# Shaping a nanobody against a Brevibacterium TIGR03089 family protein

An aspartate sat in a loop between a helix and a strand, with a glutamate right beside it. It marked the site we will look at on our target, a TIGR03089 family protein from Brevibacterium.

The target sequence, possibly a single domain: MRTYLAALAELRRPVLRWEGPDGASLELTGPVLANWAHKAHGLLADSEVGPDLDLGIVDSAGLHWRALTGALAAWSLGACVRIVADEEPQSGWAALASEHRAEDPVTHSADEVFVFPIAPLALSVDAPVDTIDYATALRTHPDEAPVGALASVSFGDAATTESAAFAGLTEQAPAASDSHSTEVVVTEAPRSTTEWGRVLAGLLHGLVVLRQVD

The starting nanobody, 123 residues long: EVQLVESGGGLVQPGGSLTLSCAASGFPYRVRYMAWYRQAPGKKRELVAYIKGTSKTIYMDSVKGRFTISRDNAKNSVYLQMNSLRAEDTAVYYCAKFRPNGNYLDESYIDYWGQGTLVTVSS

Folding the sequences together gives this model.
């Protein structure tokens, strides 16, 4: 993970675009995305996210850019990243939930709950009692964190887990020089090695577009 | 309408045992940050045991190995099993709920206190 985030931080171009249902959008460069991942590492570490506490993303069908920052951070802590619909994970887990799912029954089954706003530039969210406003809390953490070395990453849904070598997820041939605007469009949250591989390689070699559909 | 209700206090002989219970009622969510405090006559209130999530526990040194904090998520309740009780364990015991990510050593991070239950350890 340290080498991946360092490589990402050298890409002084947009690597991520989020497109909301109402025409809202946001682009993040490599350094900006890496900085958010480092802040999230510190925040999730405070809640003991790691090998014994998974991160569960509780969002709509897509993947929000704030949820992606959480996924990168959770892997840097050695945690499994799960896409959670309505079934709670069997393991201990912390929820990273959109504001629209913050009060769902599955979200309240988590040992810790972080809530993020949908609006791309929001500084805060109306988080329920006994939950953490992810947007506000992230800003209290430094841009640099002690990131562990990772040989593999783990991901899945509530019931299933896959593991893949981290280098294998990011090793794709660069696009030809005549395809400088290679886009990886994501409309549904990644759950498999192939899907996460497209995202992680896309951040390094192209532009990942996270598109929220109504 | 939300409240913490302690029970299980009483008189017990040295070397005896008690189980304290704390029910978190009226909360529309699972309460995650719970602690037992105690206050002996003429002393400051002090942390006894803390539980975060399902299994992460902290104890003051004087009770380690004798006291066990646990929780029942279905009942939204926290327990303190007290074994090998000593006269110095005599105190009013309070259940408390912390804010998320609050400083566990700072009582200003506590959102709710129970009314307390008296434990007397005496011959």
């Amino acid at each position: 993970m340290r080498t991946y985030l360092a490589a990402l931080a050298e890409l002084r171009r947009p690597v991520l675009r989020w497109e909301g249902p109402d025409g809202a959008s946001l682009e993040l460069t490599g350094p900006v995305l890496a900085n958010w991942a480092h802040k999230a590492h510190g925040l999730l570490a405070d809640s003991e996210v790691g090998p014994d506490l998974d991160l569960g993303i509780v969002d709509s069908a897509g993947l929000h850019w704030r949820a992606l920052t959480g996924a990168l951070a959770a892997w840097s802590l050695g945690a499994c990243v799960r896409i959670v619909a309505d079934e709670e994970p069997q393991s201990g887990w912390a929820a990273l939930a959109s504001e629209h799912r913050a009060e769902d029954p599955v979200t309240h089954s988590a040992d810790e709950v972080f809530v993020f706003p949908i609006a791309p530039l929001a500084l805060s969210v109306d988080a329920p009692v006994d939950t953490i406003d992810y947007a506000t809390a992230l800003r209290t953490h430094p841009d640099e964190a002690p990131v562990g070395a990772l040989a593999s990453v783990s991901f899945g849904d509530a019931a299933t887990t896959e593991s893949a070598a981290f280098a294998g997820l990011t090793e794709q041939a660069p696009a030809a020089s005549d395809s400088h605007s290679t886009e990886v469009v994501v409309t549904e949250a990644p759950r498999s090695t192939t899907e996460w591989g497209r995202v992680l390689a896309g951040l390094l070699h192209g532009l990942v577009v996270l598109r929220q559909v109504d | 309408e939300v409240q913490l209700v302690e029970s299980g206090g009483g008189l017990v002989q040295p070397g005896g045992s008690l189980t304290l219970s704390c029910a978190a009622s009226g909360f529309p969510y699972r309460v995650r940050y719970m602690a037992w405090y105690r206050q002996a006559p003429g002393k400051k209130r002090e942390l006894v045991a803390y539980i975060k999530g399902t299994s992460k526990t902290i104890y003051m040194d004087s009770v380690k190995g004798r006291f066990t904090i646990s929780r029942d998520n279905a009942k939204n309740s926290v327990y303190l099993q007290m074994n090998s009780l000593r006269a110095e364990d005599t105190a009013v015991y309070y259940c408390a709920k912390f804010r998320p990510n609050g400083n566990y050593l700072d009582e200003s991070y506590i959102d709710y206190w129970g009314q307390g239950t008296l434990v007397t350890v005496s011959s």

Nothing here was measured; every structure and outcome was computed. Numbering runs sequentially along each chain rather than by an antibody scheme.

That aspartate was the target's Asp111. In the starting design, our first lead, the binder's CDR1 lay against it, CDR2 reached target Glu48, and CDR3 met target Ser47 and the loop from Asp130 to Ile132.

## R32Y

Introduced into this binder, R32Y was a setback for predicted binding. In CDR1, Arg32 had rested against target Asp111 and hydrogen-bonded to the backbone of His108 and Ala110. Tyrosine gave no reliable binding pose, perhaps because it lacked arginine's charge and spread of hydrogen-bond donors.

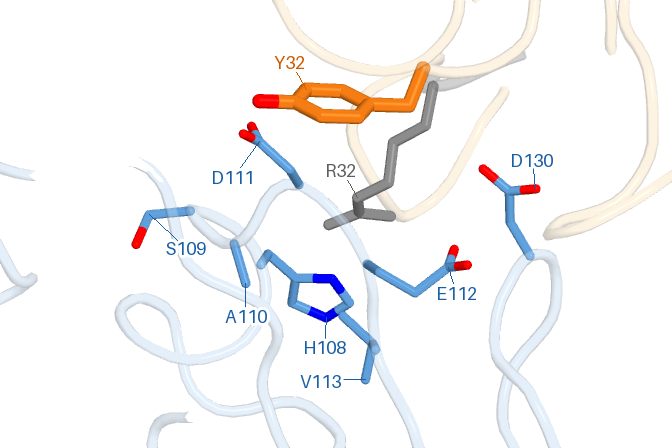
R32Y laid onto the earlier pose, with the old side chain gray, the new one orange, and target residues including His108, Ala110 and Asp111 blue. Each close-up shows one of several predicted models, with close polar atoms joined by dashes; the text goes by what most predictions agree on, which may be fewer bonds.

## R32M

Think of R32M as a downgrade to modelled binding. Methionine was long and flexible, but its side chain could not donate hydrogen bonds to the target backbone, and the binder's placement became uncertain. Reach alone seemed insufficient.

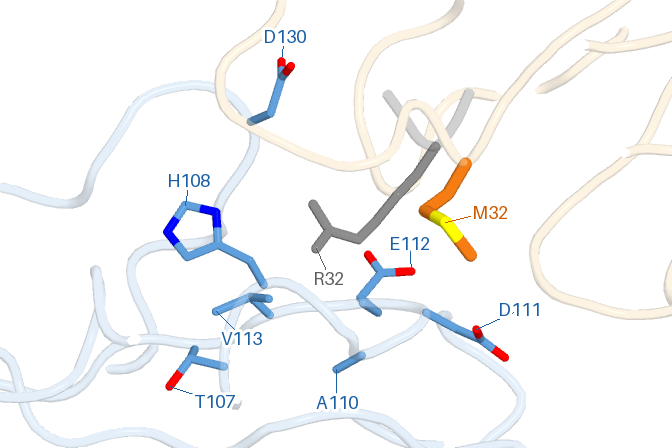
R32M beside target His108, Ala110 and Asp111.

## Y29V

The Y29V swap compromised predicted affinity. Tyr29, in CDR1, had lain against target Val129 and Asp130. With valine, no trustworthy complex emerged, possibly because that loop needed the ring's broad surface.

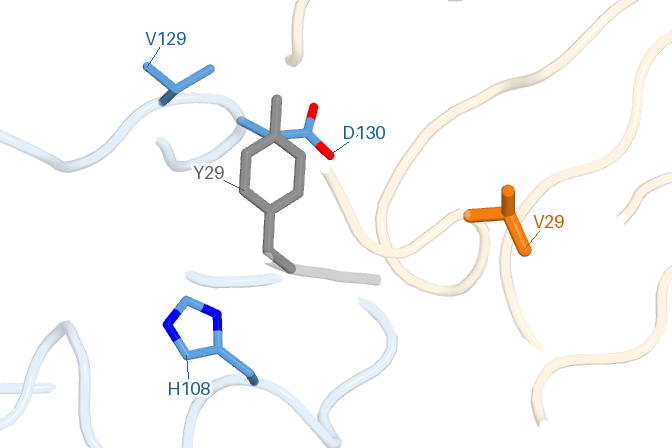
Y29V laid onto the earlier pose, near target His108, Val129 and Asp130.

## R30L

In this binder, R30L set computed binding back. Arg30 of CDR1 had touched target Ser109 and hydrogen-bonded to its backbone. Leucine's side chain could make no such bond, which may be why the pose was left in doubt.

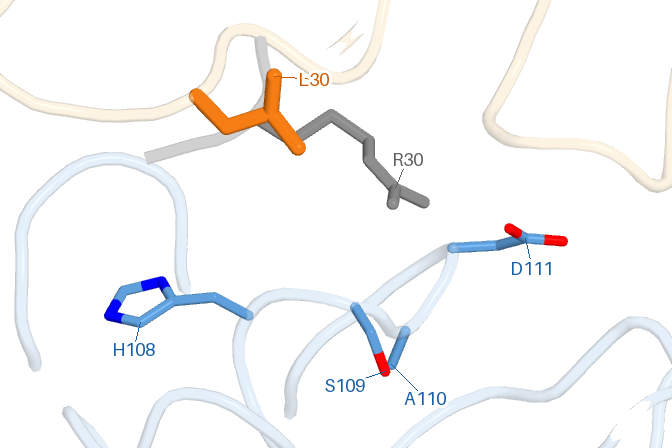
R30L beside target His108 through Asp111.

## R32L

Count R32L as a predicted downgrade. Leucine offered only hydrocarbon where arginine had bonded to the backbone of target His108 and Ala110, and the design could not be placed reliably. Like tyrosine and methionine, it suggested that bulk was no substitute for a charged donor.

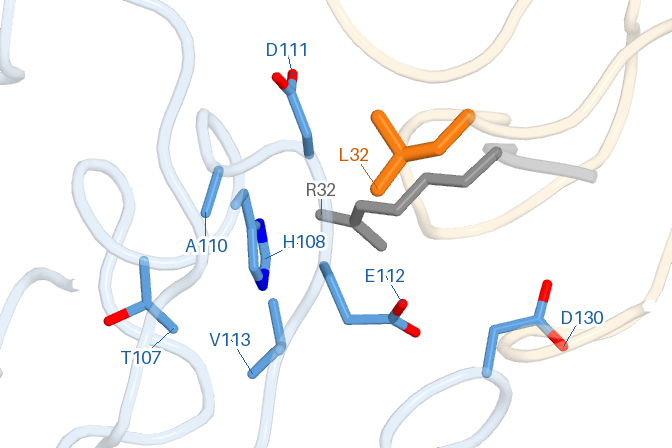
R32L beside target His108, Ala110 and Asp111.

## Y29L

The Y29L swap lowered expected affinity. Leucine was larger than valine, yet it too left the binding geometry unresolved. The contact with target Val129 and Asp130 apparently asked for more than an aliphatic side chain.

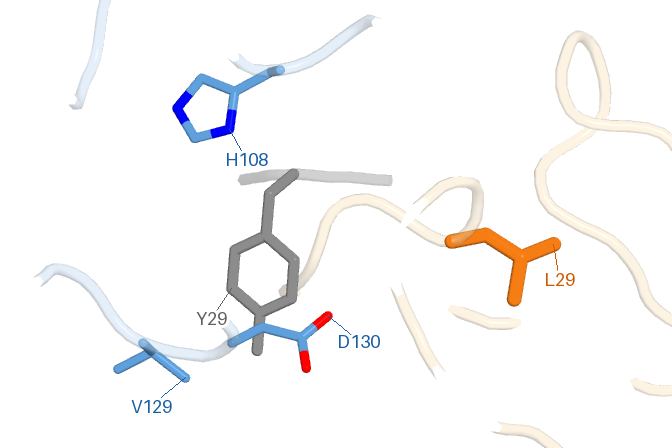
Y29L laid onto the earlier pose, near target His108, Val129 and Asp130.

## G53D

Introduced into CDR2, G53D hurt predicted binding. Gly53 had only grazed target Asp111, and aspartate yielded no dependable pose. Crowding or charge repulsion could have been responsible, though so faint a contact could not settle the question.

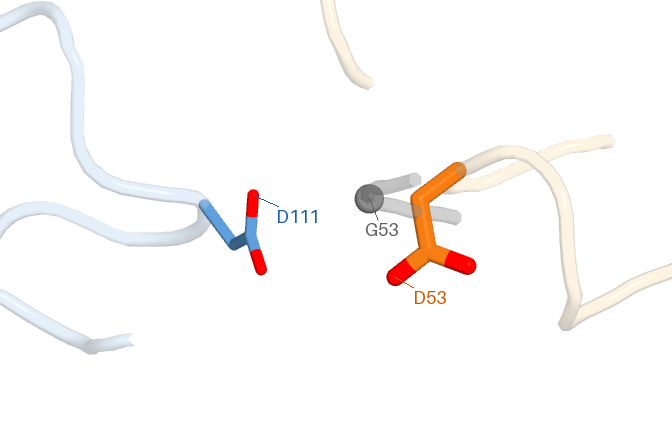
G53D beside target Asp111.

## K56H

Think of K56H as neutral for modelled binding. Lys56, in CDR2, had formed a salt bridge with target Glu48. Histidine stayed against that glutamate and hydrogen-bonded to it, apparently a fair exchange. The swap was not kept, and the starting design remained the current lead.

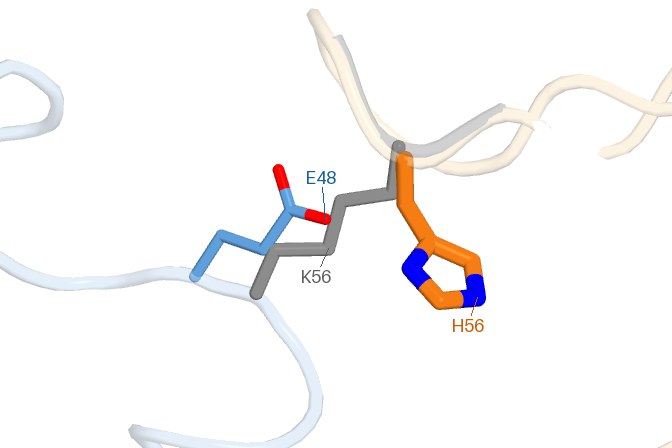
K56H beside target Glu48, with the old binder laid onto the new pose.

## T54D

The T54D swap boosted predicted affinity. Thr54 of CDR2 had scarcely reached target Asp111, whereas Asp54 hydrogen-bonded to it through its own backbone, as did neighbouring Ser55. Binder Pro28 also met target Val129, and binder Arg30 bonded to the backbone of target Ala110, although binder Tyr29 left target Asp130.

Notice that this put negative charges close together. The added contacts may have outweighed the repulsion, and this design became the current lead.

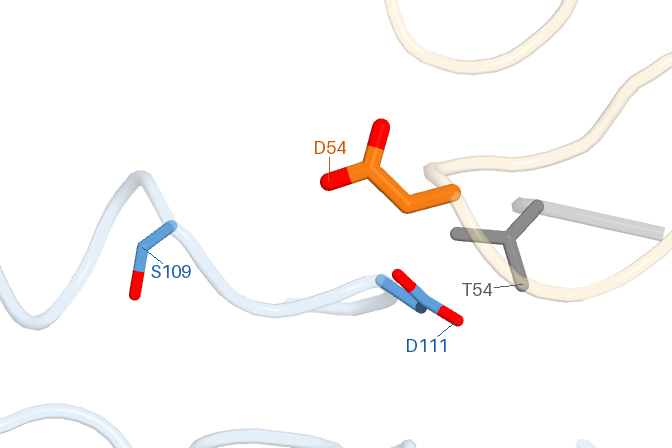
T54D beside target Ser109 and Asp111.

## K52R

Added to that lead, K52R improved computed binding. Lys52, in CDR2, had hydrogen-bonded to the backbone of target Ser47. Arginine kept that bond and added salt bridges to target Glu48 and Glu112, while binder Tyr33 gained contact with target Asp130. The charge was unchanged, so the benefit plausibly came from the wider guanidinium group spanning the acids. The current lead now carried K52R+T54D.

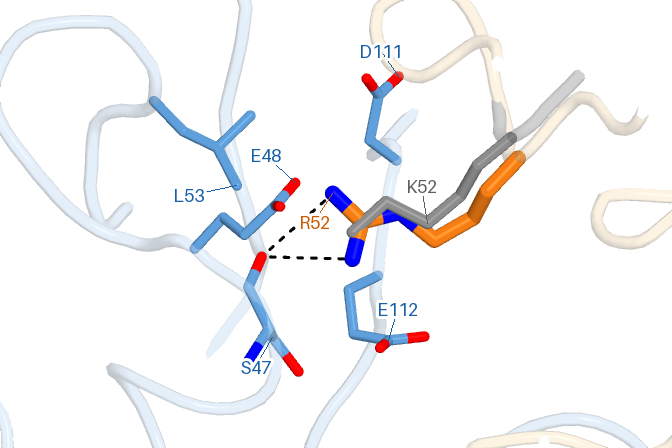
K52R among target Ser47, Glu48 and Glu112.

## R30V

Regard R30V as a large downgrade to predicted binding. By now, binder Arg30 had a salt bridge to target Asp111 as well as hydrogen bonds to the backbone of Ser109 and Ala110. Short, nonpolar valine could supply none of these, a likely reason that no convincing pose appeared.

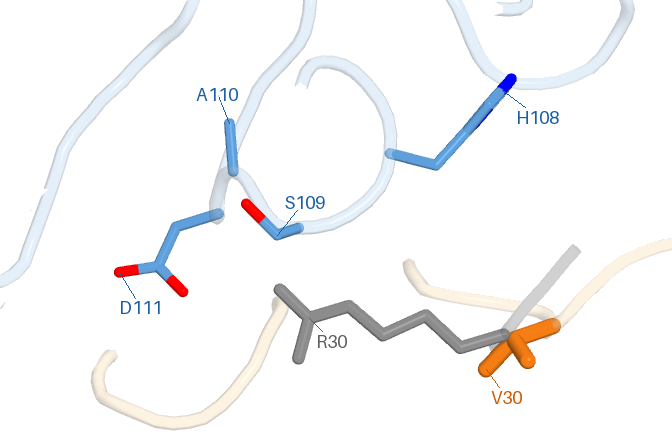
R30V beside target Ser109, Ala110 and Asp111.

## Y33R

The Y33R swap greatly boosted predicted affinity. Tyr33, in CDR1, had hydrogen-bonded to target Glu112 and leaned on it and Asp130. Arginine still touched Glu112, but formed salt bridges with target Glu48 and Asp111 and bonded to the backbone of Ser47. A positive group amid these acids seemed a much better match than a neutral ring.

Elsewhere, binder Arg32 gained a salt bridge to target Asp130, Tyr29 returned to that aspartate, and Tyr50 hydrogen-bonded to target Glu48. In exchange, binder Tyr29 left target His108, and Arg30 lost its bonds to target Ala110 and Asp111. The current lead became Y33R+K52R+T54D.

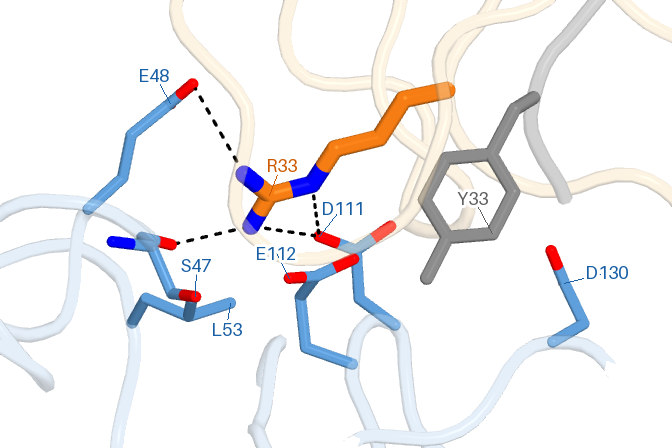
Y33R among target Ser47, Glu48, Asp111 and Glu112.

## N101L

Introduced into CDR3, N101L was a setback for modelled binding. Asn101 had hydrogen-bonded to target Ser47 and the backbone of Leu43. Leucine lost those bonds, although it kept a main-chain bond to target Glu112 and nestled against Leu43, Phe114 and Ile132. Binder Tyr29 shifted from target Val129 and Asp130 to His108, and binder Arg32 lost its salt bridge. The extra hydrophobic contact apparently did not repay these losses.

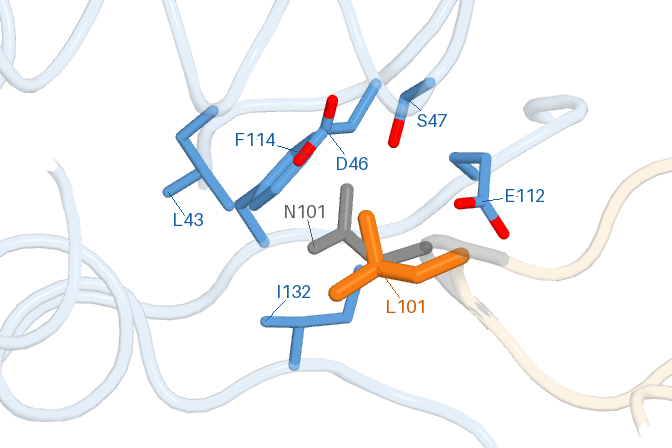
N101L among target Leu43, Ser47, Phe114 and Ile132.

## Y50F

Think of Y50F as a downgrade to expected binding. Tyr50, in CDR2, had touched and hydrogen-bonded to target Glu48, while phenylalanine held no lasting contact. Binder Arg33 also lost its bridge to Glu48, and Asn101 its bond to target Leu43. Only a hydroxyl had been removed, suggesting that it helped organize this polar network.

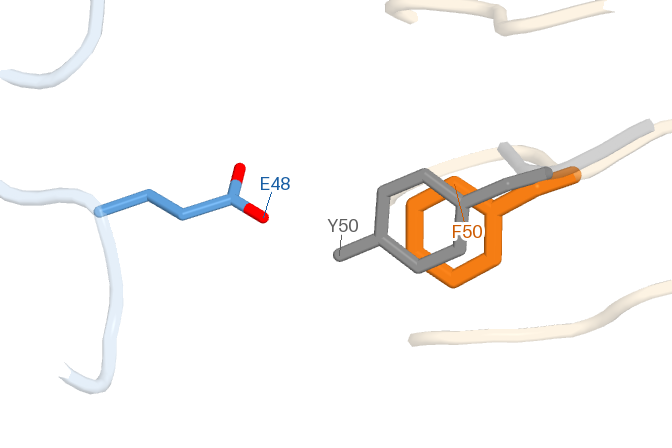
Y50F beside target Glu48.

## D54S

The D54S swap severely compromised predicted affinity. In the current lead, binder Asp54 rested on target Gly92, still close to Asp111. Serine relieved the like-charge pairing but merely brushed Asp111. Although binder Lys56 gained a bridge to target Glu48, binder Arg33 lost its bonds to target Ser47 and Glu48 and its close fit against Asp111. Aspartate may have seated the loops in a way that neither serine nor threonine could.

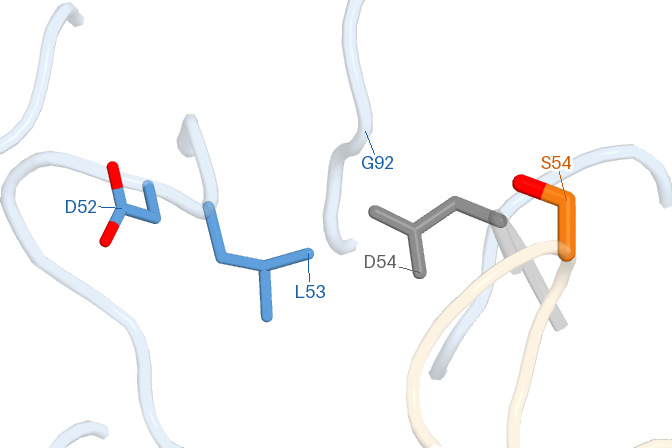
D54S near target Asp52, Leu53 and Gly92.

## Y50N

Placed in the current lead, Y50N set computed binding back. Asparagine was polar but probably too short to reach target Glu48, and it found no stable partner. New hydrogen bonds from binder Arg32 to target His108 and binder Tyr104 to target Glu112 did not appear to compensate. Taken with phenylalanine, this suggested a need for both tyrosine's length and its hydroxyl.

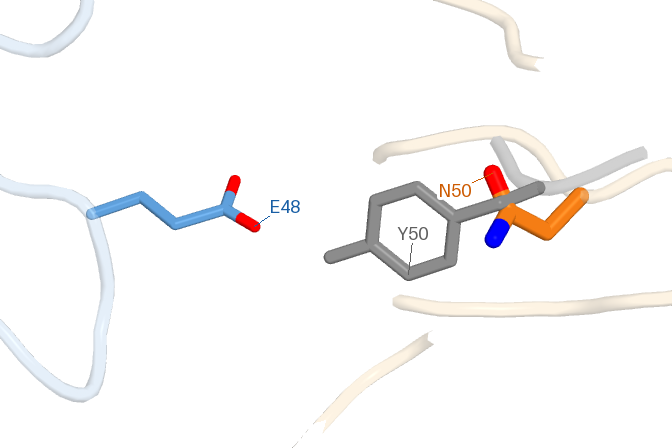
Y50N beside target Glu48.

## R33H

Count R33H as a steep downgrade to predicted binding. Arginine had linked target Ser47, Glu48 and Asp111; with histidine, the complex could not be modelled with confidence. Shorter and mostly uncharged, histidine was presumably unable to span those acids.

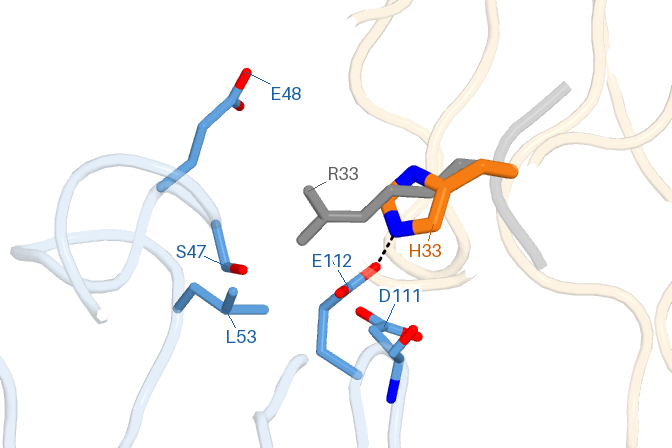
R33H among target Ser47, Glu48, Asp111 and Glu112.

## R33K

The R33K swap sharply reduced modelled affinity. Lysine kept the positive charge, yet replaced arginine's whole network with a salt bridge to target Glu112. Charge alone therefore seemed insufficient, and the flat, branched guanidinium group probably mattered too.

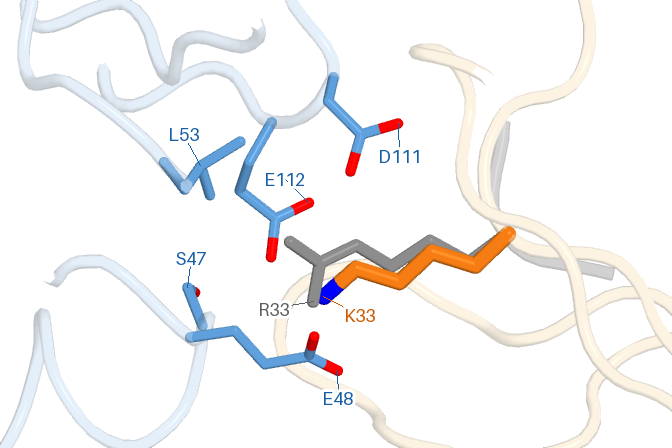
R33K among target Ser47, Glu48, Asp111 and Glu112.

## The final design and what this target wanted

The best design overall was Y33R+K52R+T54D, with a confidently modelled interface and far better predicted binding than the start.

Its sequence: EVQLVESGGGLVQPGGSLTLSCAASGFPYRVRRMAWYRQAPGKKRELVAYIRGDSKTIYMDSVKGRFTISRDNAKNSVYLQMNSLRAEDTAVYYCAKFRPNGNYLDESYIDYWGQGTLVTVSS

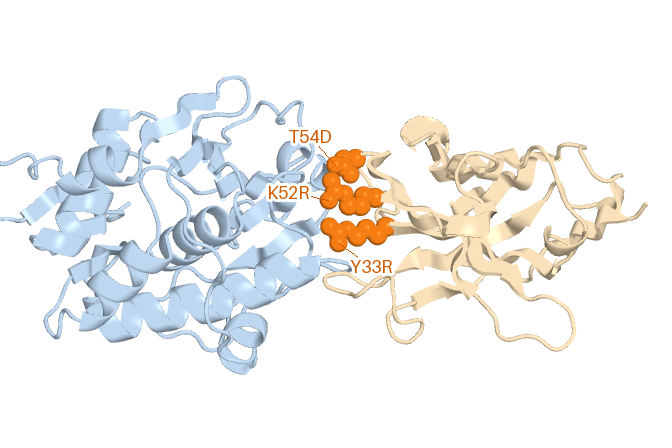
The final complex, with the target pale blue, the binder pale orange, and the side chains of Y33R+K52R+T54D as orange spheres.

So what should you take away? The predictions favored arginines that met this target's acids and exposed backbone. Binder Arg33 bridged target Glu48 and Asp111, and binder Arg52 shared Glu48; lysine did less well at both positions. Binder Arg30 and Arg32 held the target backbone from His108 to Ala110. Binder Lys56 and Lys97 paired with target Asp52 and Asp130, respectively, though the former had tolerated histidine in the starting design and the latter was never varied.

Around those charges, the predictions favored the binder's Tyr29 ring against target Val129 and Asp130, its Tyr50 hydroxyl at target Glu48, and its Asn101 amide by target Leu43 and Ser47. They also preferred glycine to aspartate at binder position 53, but aspartate at 54 despite the nearby like charge.

The swaps to avoid, by these predictions, were those that replaced the interface arginines, trimmed Tyr29 or Tyr50, or traded hydrogen bonds for hydrophobic bulk. On this acidic surface, a side chain's reach and shape appeared to count alongside its charge.